Mutating a nanobody against a Staphylococcus pentapeptide repeat protein

Target, a pentapeptide repeat-containing protein (possibly one domain of it): MTSKADLSLSVFTNEHYKSIKYTNSTFRNAMYDDLEINKSYFKNCDFSEGIFKNVHTVSNTKLINCDFSSSIFVNINFFKTLMSKVNYSVTTFDDSQFNALTIEQTSFKDCSLRNVTFNDVVLKKVVFEKCGIRFM

Starting nanobody, 113 residues: QVQLQESGGGLVQAGGSLRLSCAASGNTSGLLIMGWYRQAPGKEREFVAAINIYGNTIYADSVKGRFTISRDNAKNTVYLQMNSLKPEDTAVYYCASIGLGYWGQGTQVTVSS

Co-folded model of the target and the binder:
């Protein structure tokens, strides 16, 4: 488990991460390309102002109290991922999927969700505000 | 307090090349990730390429291998070299800051068959 790490401006490409754990860490302005993330844990992490392309969570990943605000997501697949207290404000999702997962206490404010699918998703205390949403 | 100005668009035949420029002015010290987006008539805006201040790049799959993004930090300028252009690359191309919400006004690229 890694805590209080500063990974701002980092670049993560072509990796398969399994059982990685970060708490109270920042990834501001990081770039992500062609990643698979499995059984991983992120709590109180700042993922804001980043770009995520071809990033897939495979199973049993948790995002707790994480900030993705002002980020760009392209071809993202979240599968069996818990999202609790996540901030997606001012984000763009393009060609992305949320599959077989729970989203709770999470906000999508001022977002663009284009060609985004939600399949077998449980929403609990989720706010969509001022979003452009296109299903299928 | 940042202004982005694109240039270099135009009309080109399929298979041809164009080079776009994006000059940034104002308080540019916070421009850590810069990108290009495009919007074709009747379509939604889509991501093309991004580059961080250290020169690391990400490309949309549709342009990978044909387009090259680069930047000159001393000139506060970002470039998009577009090779092997196809009619489906026809769009207005926008320069943007990732995360800060600054956008240029766009430059038209038209690729004829």
């Amino acid at each position: 488990m890694t805590s209080k790490a500063d990974l701002s401006l980092s670049v993560f490409t072509n990796e398969h991460y399994k059982s990685i754990k970060y708490t109270n860490s920042t990834f501001r302005n990081a770039m992500y390309d062609d990643l698979e993330i499995n059984k991983s844990y992120f709590k109180n992490c700042d993922f804001s102002e980043g770009i995520f392309k071809n990033v897939h969570t495979v199973s049993n990943t948790k995002l707790i109290n994480c900030d993705f605000s002002s980020s760009i997501f392209v071809n993202i697949n979240f599968f069996k991922t818990l999202m609790s207290k996540v901030n997606y404000s001012v984000t763009t999702f393009d060609d992305s999927q949320f599959n077989a997962l729970t989203i709770e206490q999470t906000s999508f404010k001022d977002c663009s969700l284009r060609n985004v699918t939600f399949n077998d998703v449980v929403l609990k205390k989720v706010v969509f505000e001022k979003c452009g949403i296109r299903f299928m | 307090q940042v202004q982005l100005q694109e240039s270099g668009g135009g009309l080109v035949q399929a298979g041809g090349s164009l080079r776009l420029s994006c000059a940034a002015s104002g308080n540019t010290s916070g421009l850590l990730i810069m990108g290009w987006y495009r919007q074709a008539p009747g379509k939604e805006r889509e991501f093309v390429a991004a580059i961080n201040i250290y020169g690391n790049t990400i490309y949309a799959d549709s342009v990978k291998g044909r387009f090259t993004i680069s930047r000159d930090n001393a000139k506060n300028t970002v470039y998009l070299q577009m090779n092997s252009l196809k009619p489906e690359d026809t769009a207005v191309y926008y320069c943007a800051s990732i995360g800060l919400g600054y956008w240029g006004q766009g430059t038209q690229v038209t690729v004829s068959s």

The site was a face of the target made mostly of strands, where hydrophobic L9, V11, M31, I51 and V74 lay among polar and charged residues such as N29, D33 and K53. The binder met it through CDR1, CDR2 and part of its framework. Numbering runs sequentially along each chain and follows no antibody scheme. All structures and effects on binding came from computational prediction, not measurement. Each design was built on, and compared with, the reference: the best design so far, initially the starting nanobody.

I98N, in CDR3, was predicted to weaken binding. The isoleucine had only grazed target E49, G50 and I72. The asparagine hydrogen-bonded to the backbone of target E49 and G50 and packed against target I51 and I72, but the pose shifted and binder F47 lost its packing on target I51. The local gains may not have repaid that disturbance.

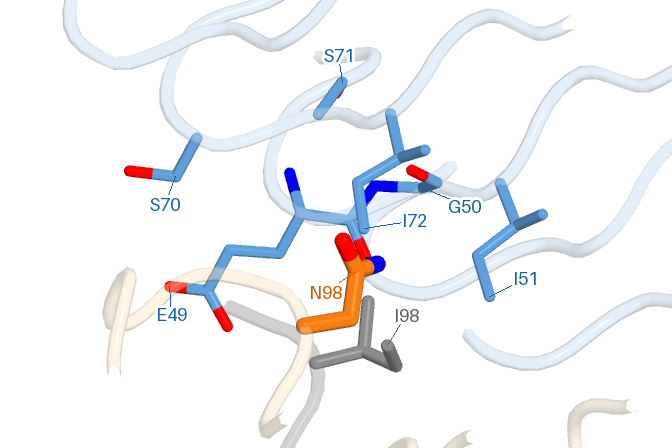
I98N near target E49, G50, I51 and I72, with the old side chain gray, the new one orange and target residues blue. Throughout, dashed lines are the polar contacts of just the one model drawn; the text counts only contacts that most of the models share.

I58V+Y59G+I98R ranked far lower, and no reliable pose emerged. In the reference, binder I58 in CDR2 lay against target M31, D33 and K53, and the backbone of binder Y59 hydrogen-bonded to that lysine. A shorter side chain at 58, a flexible glycine at 59 or a long, charged arginine at 98 could each have been responsible.

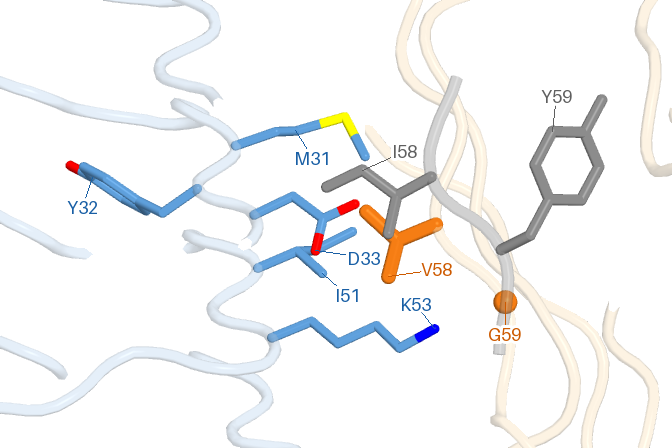
I58V and Y59G with target M31, D33, I51 and K53.

N56H+I98V+L100G was predicted to bind better and became the reference. Binder H56 in CDR2 rested on target V11, as the asparagine had. In CDR3, V98 settled against target I72, which the isoleucine had only brushed, while G100 gave up the leucine's faint contact with target E49. Framework Y37 also gained packing on target I72. A trimmer CDR3 may have seated more easily, though no mutation could be credited alone.

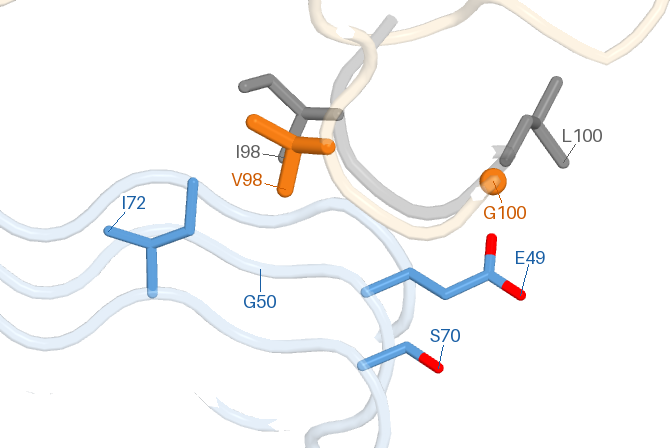
I98V and L100G with target E49, G50, S70 and I72.

G99N made predicted binding far weaker and left the placement of the binder uncertain. This CDR3 glycine had made only marginal contact with target E49 and S70, yet changing it alone was enough. The loop may have needed a backbone shape that glycine adopts easily, or lacked room for a side chain.

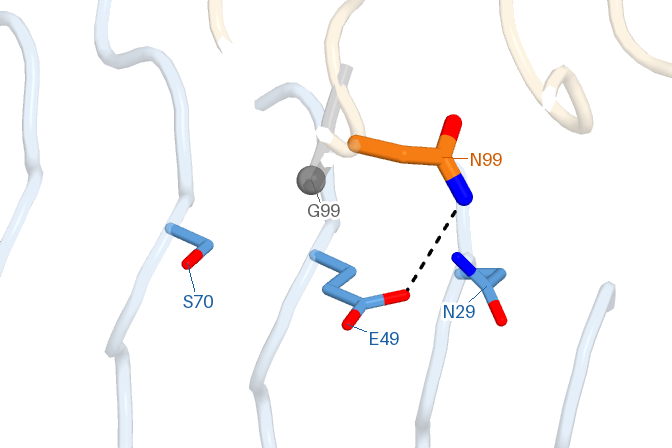
G99N with target N29, E49 and S70.

L32Q+H56L+I58Y ranked far below the reference, without a dependable pose. Binder L32 in CDR1 had packed against target L9 and N29, H56 against target V11, and I58 against target M31, D33 and K53. Polar glutamine may have suited the leucine contact poorly, or tyrosine may have crowded position 58, but the effects could not be separated.

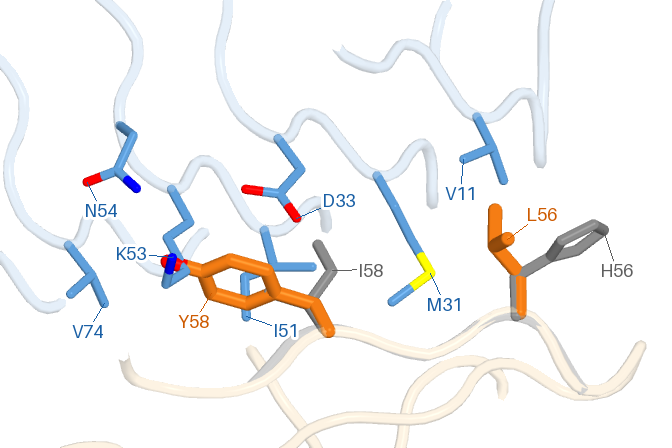
I58Y and H56L, laid onto the earlier design's pose, with target V11, M31, D33 and K53.

I33F+I51M+Y54F was predicted to bind far worse, and its complex could not be modelled with confidence. Binder I33 in CDR1 had sat against target N29 and I51. In CDR2, binder I51 had hardly reached target M31, and Y54 had leaned on target L9. One possible cause was that a rigid ring did not fit the space of the branched I33.

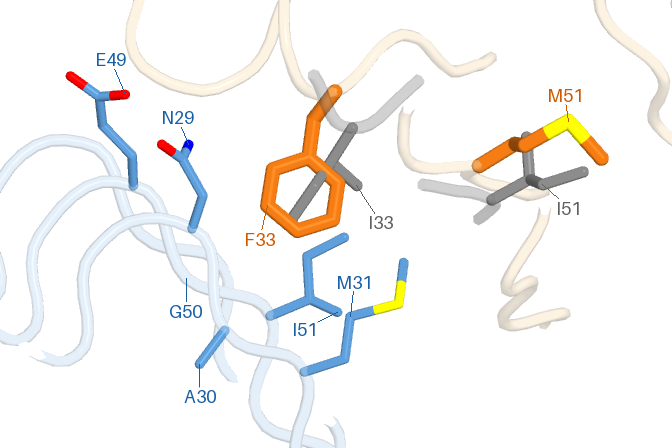
Binder mutations I33F and I51M with target N29, M31, G50 and I51.

L32Y+N52D was predicted to weaken binding. Binder Y32 kept the contacts with target L9 and N29, and D52 in CDR2 kept the one with target M31. Binder F47 even gained packing on target K53, as did V98 on target E49, so the contacts did not explain the decline. Placing a charge against methionine may have carried a cost in lost hydration.

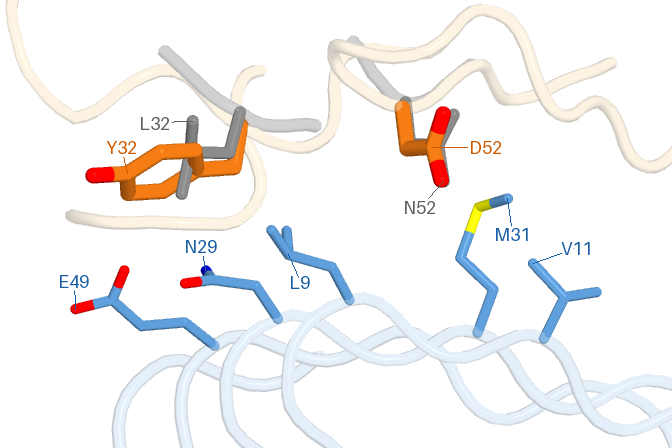
L32Y and N52D with target L9, N29 and M31.

I33T+N52H+I58P ranked far lower and yielded no trustworthy pose. All three binder positions had been in contact: I33 with target N29 and I51, N52 with target M31, and I58 with target M31, D33 and K53. Threonine offers less hydrophobic surface than isoleucine, histidine is bulkier than asparagine, and proline restricts the backbone. Any of these might have unsettled the fit.

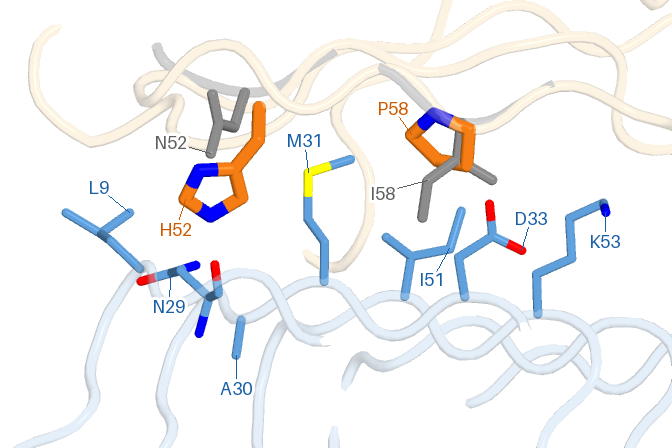
I58P and N52H, laid onto the earlier design's pose, with target M31, D33 and K53.

A50V, in CDR2, was predicted to strengthen binding and was carried forward. The alanine had scarcely reached target M31 and I51, whereas the valine packed against target I51. Binder F47 also picked up contact with target K53. The added methyl groups probably filled a small gap over a hydrophobic part of the target.

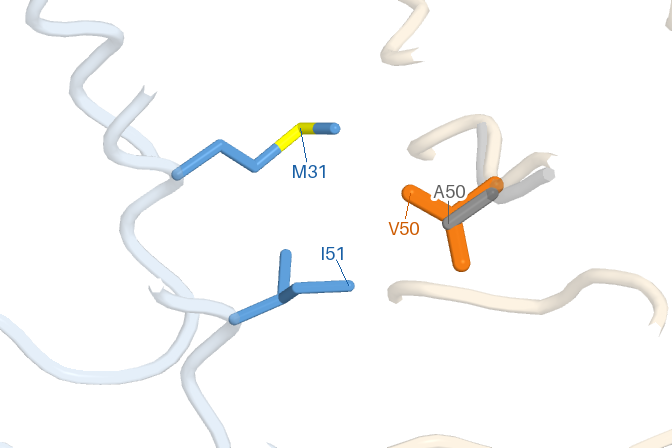
A50V with target M31 and I51.

With L32T+V98F+G99Y, predicted binding was far weaker and the pose was unresolved. Binder L32 had contacted target L9 and N29, V98 had fitted against target E49, G50 and I72, and G99 had skimmed target E49 and S70. Losing the glycine may have sufficed, given G99N, so this said little about the other two mutations.

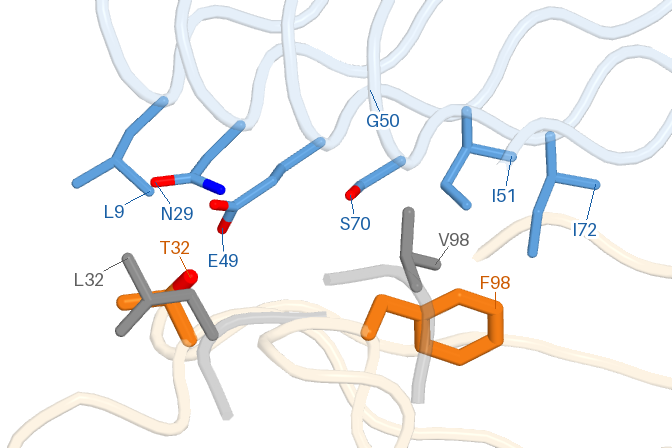
V98F and L32T with target L9, N29, E49, G50 and I72.

H56N+V98I+G101Q ranked lower. Binder N56 still packed on target V11, and I98 kept target E49 and I72 but no longer packed on G50. Neither glycine nor glutamine at CDR3 position 101 held a lasting target contact. Two of these mutations restored starting residues, so the result was consistent with a preference for H56 or V98, without excluding a cost from Q101.

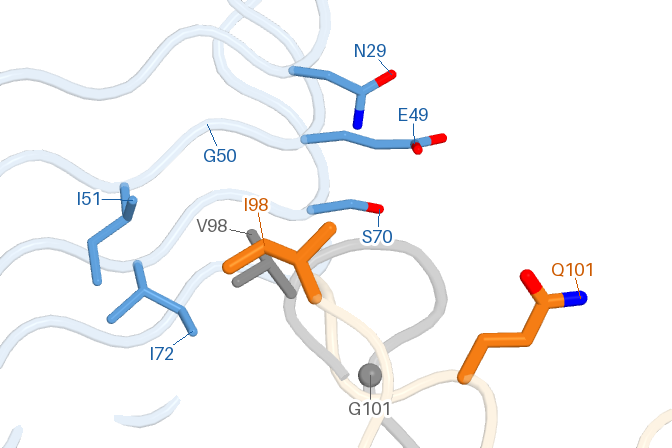
V98I and G101Q with target E49, G50 and I72.

I33F+Y54F+G99Y was predicted to weaken binding greatly, and no credible pose was found. In the reference, binder I33 nestled against target N29, M31 and I51, Y54 lay on target L9, and G99 sat just by target E49 and S70. Rings at 33 and 99 could both have caused crowding, and each had already appeared in a design that lost its pose.

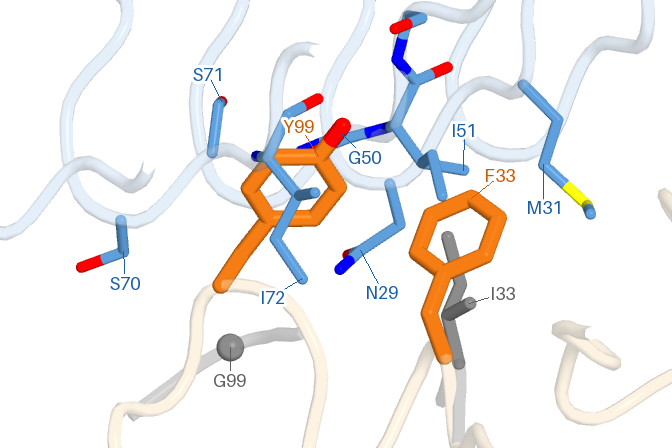
I33F and G99Y, laid onto the earlier design's pose, with target N29, M31, I51 and S70.

L32I+Y59Q ranked higher and replaced the reference. Both mutated sites lost contact: binder I32 kept target N29 but left L9, and Q59 only grazed target K53, without the earlier backbone hydrogen bond. The gains were in the framework, where binder Y37 packed on target D94, and binder R45 and Y94 on target F135. A small change in seating may have favored these contacts, though which mutation drove it was unclear.

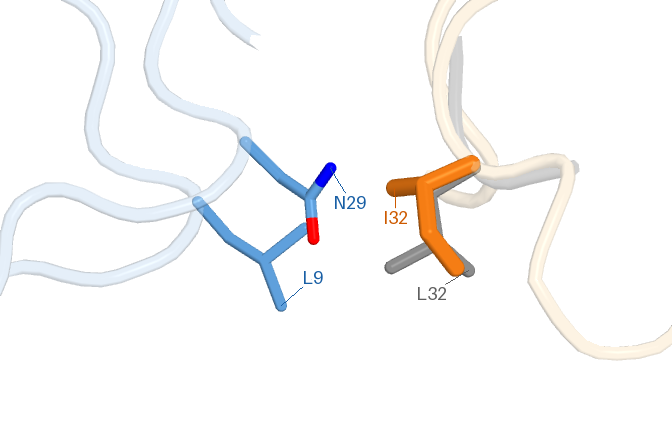
L32I with target L9 and N29.

Y54F+G101K was predicted to bind worse. Binder F54 kept the packing on target L9 without the hydroxyl, while K101 found no stable partner where the glycine had brushed target V90. Elsewhere, binder I33 lost target I51, and Y37 lost both its packing and a hydrogen bond with target D94. These indirect losses may have mattered more than the local ones.

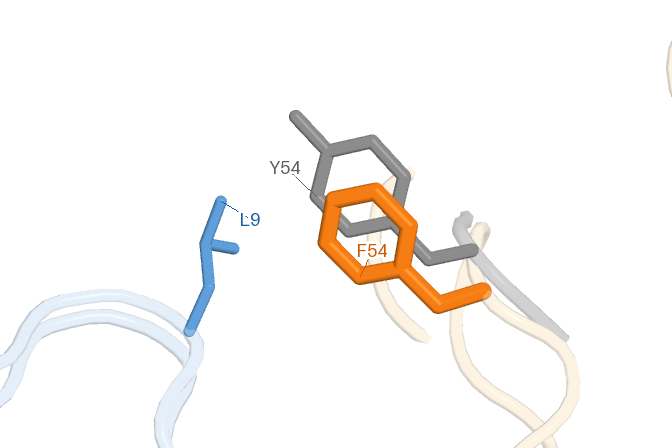
Y54F with target L9.

For I33L+V98I, predicted binding was far weaker. Binder L33 kept target N29 and M31 but traded I51 for G50, and I98 retained only target I72, losing E49 and G50. Binder Y37 and R45 lost their packing on target D94, and Y37 its hydrogen bond too. Framework E44 gained a salt bridge with target R134, evidently without making up the difference. Even these conservative swaps seemed to disturb a close fit.

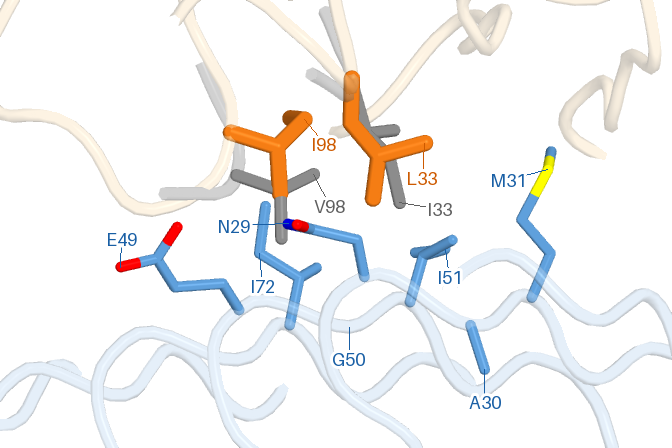
I33L and V98I with target N29, M31, E49, G50, I51 and I72.

The best design carried L32I+A50V+N56H+Y59Q+I98V+L100G. It ranked far higher than the starting nanobody, with a confidently predicted interface.

Its sequence: QVQLQESGGGLVQAGGSLRLSCAASGNTSGLIIMGWYRQAPGKEREFVAVINIYGHTIQADSVKGRFTISRDNAKNTVYLQMNSLKPEDTAVYYCASVGGGYWGQGTQVTVSS

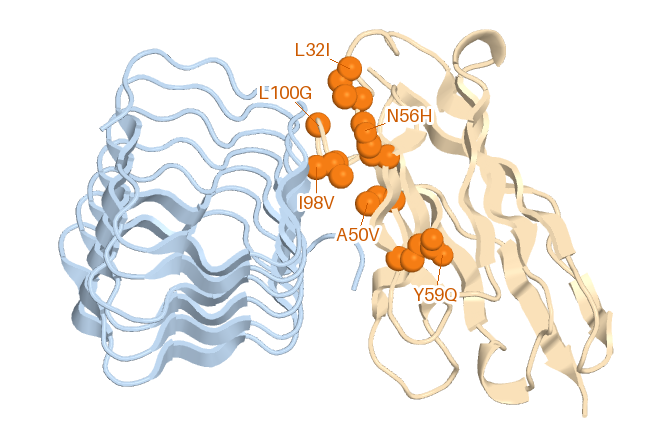
The final complex, with the target pale blue, the binder pale orange and side chains that differ from the start as orange spheres.

Overall, the predictions favored compact, branched hydrophobic side chains on the binder: I33 against target N29, M31 and I51, V50 against target I51, I58 across target M31, D33 and K53, and V98 against target E49, G50 and I72. Alongside them, binder I32 met target N29, neutral N52 met M31, and the rings of Y54 and H56 covered L9 and V11. Of the gains, only A50V was isolated.

The favored pose also relied on the framework. Binder Y37 hydrogen-bonded to target D94, and R45 formed a salt bridge with it as well as hydrogen bonds to target F93 and S112. Aromatic binder residues added packing, F47 on target K53 and V74, and Y94 and W103 on target F135.

The predictions argued most directly against asparagine at binder position 98 and for keeping G99. Every design that replaced I33 or I58 ranked far lower, and both that enlarged G101 ranked lower, although always in combination with other mutations. They favored filling small hydrophobic gaps while preserving the contacts around target I51 and D94.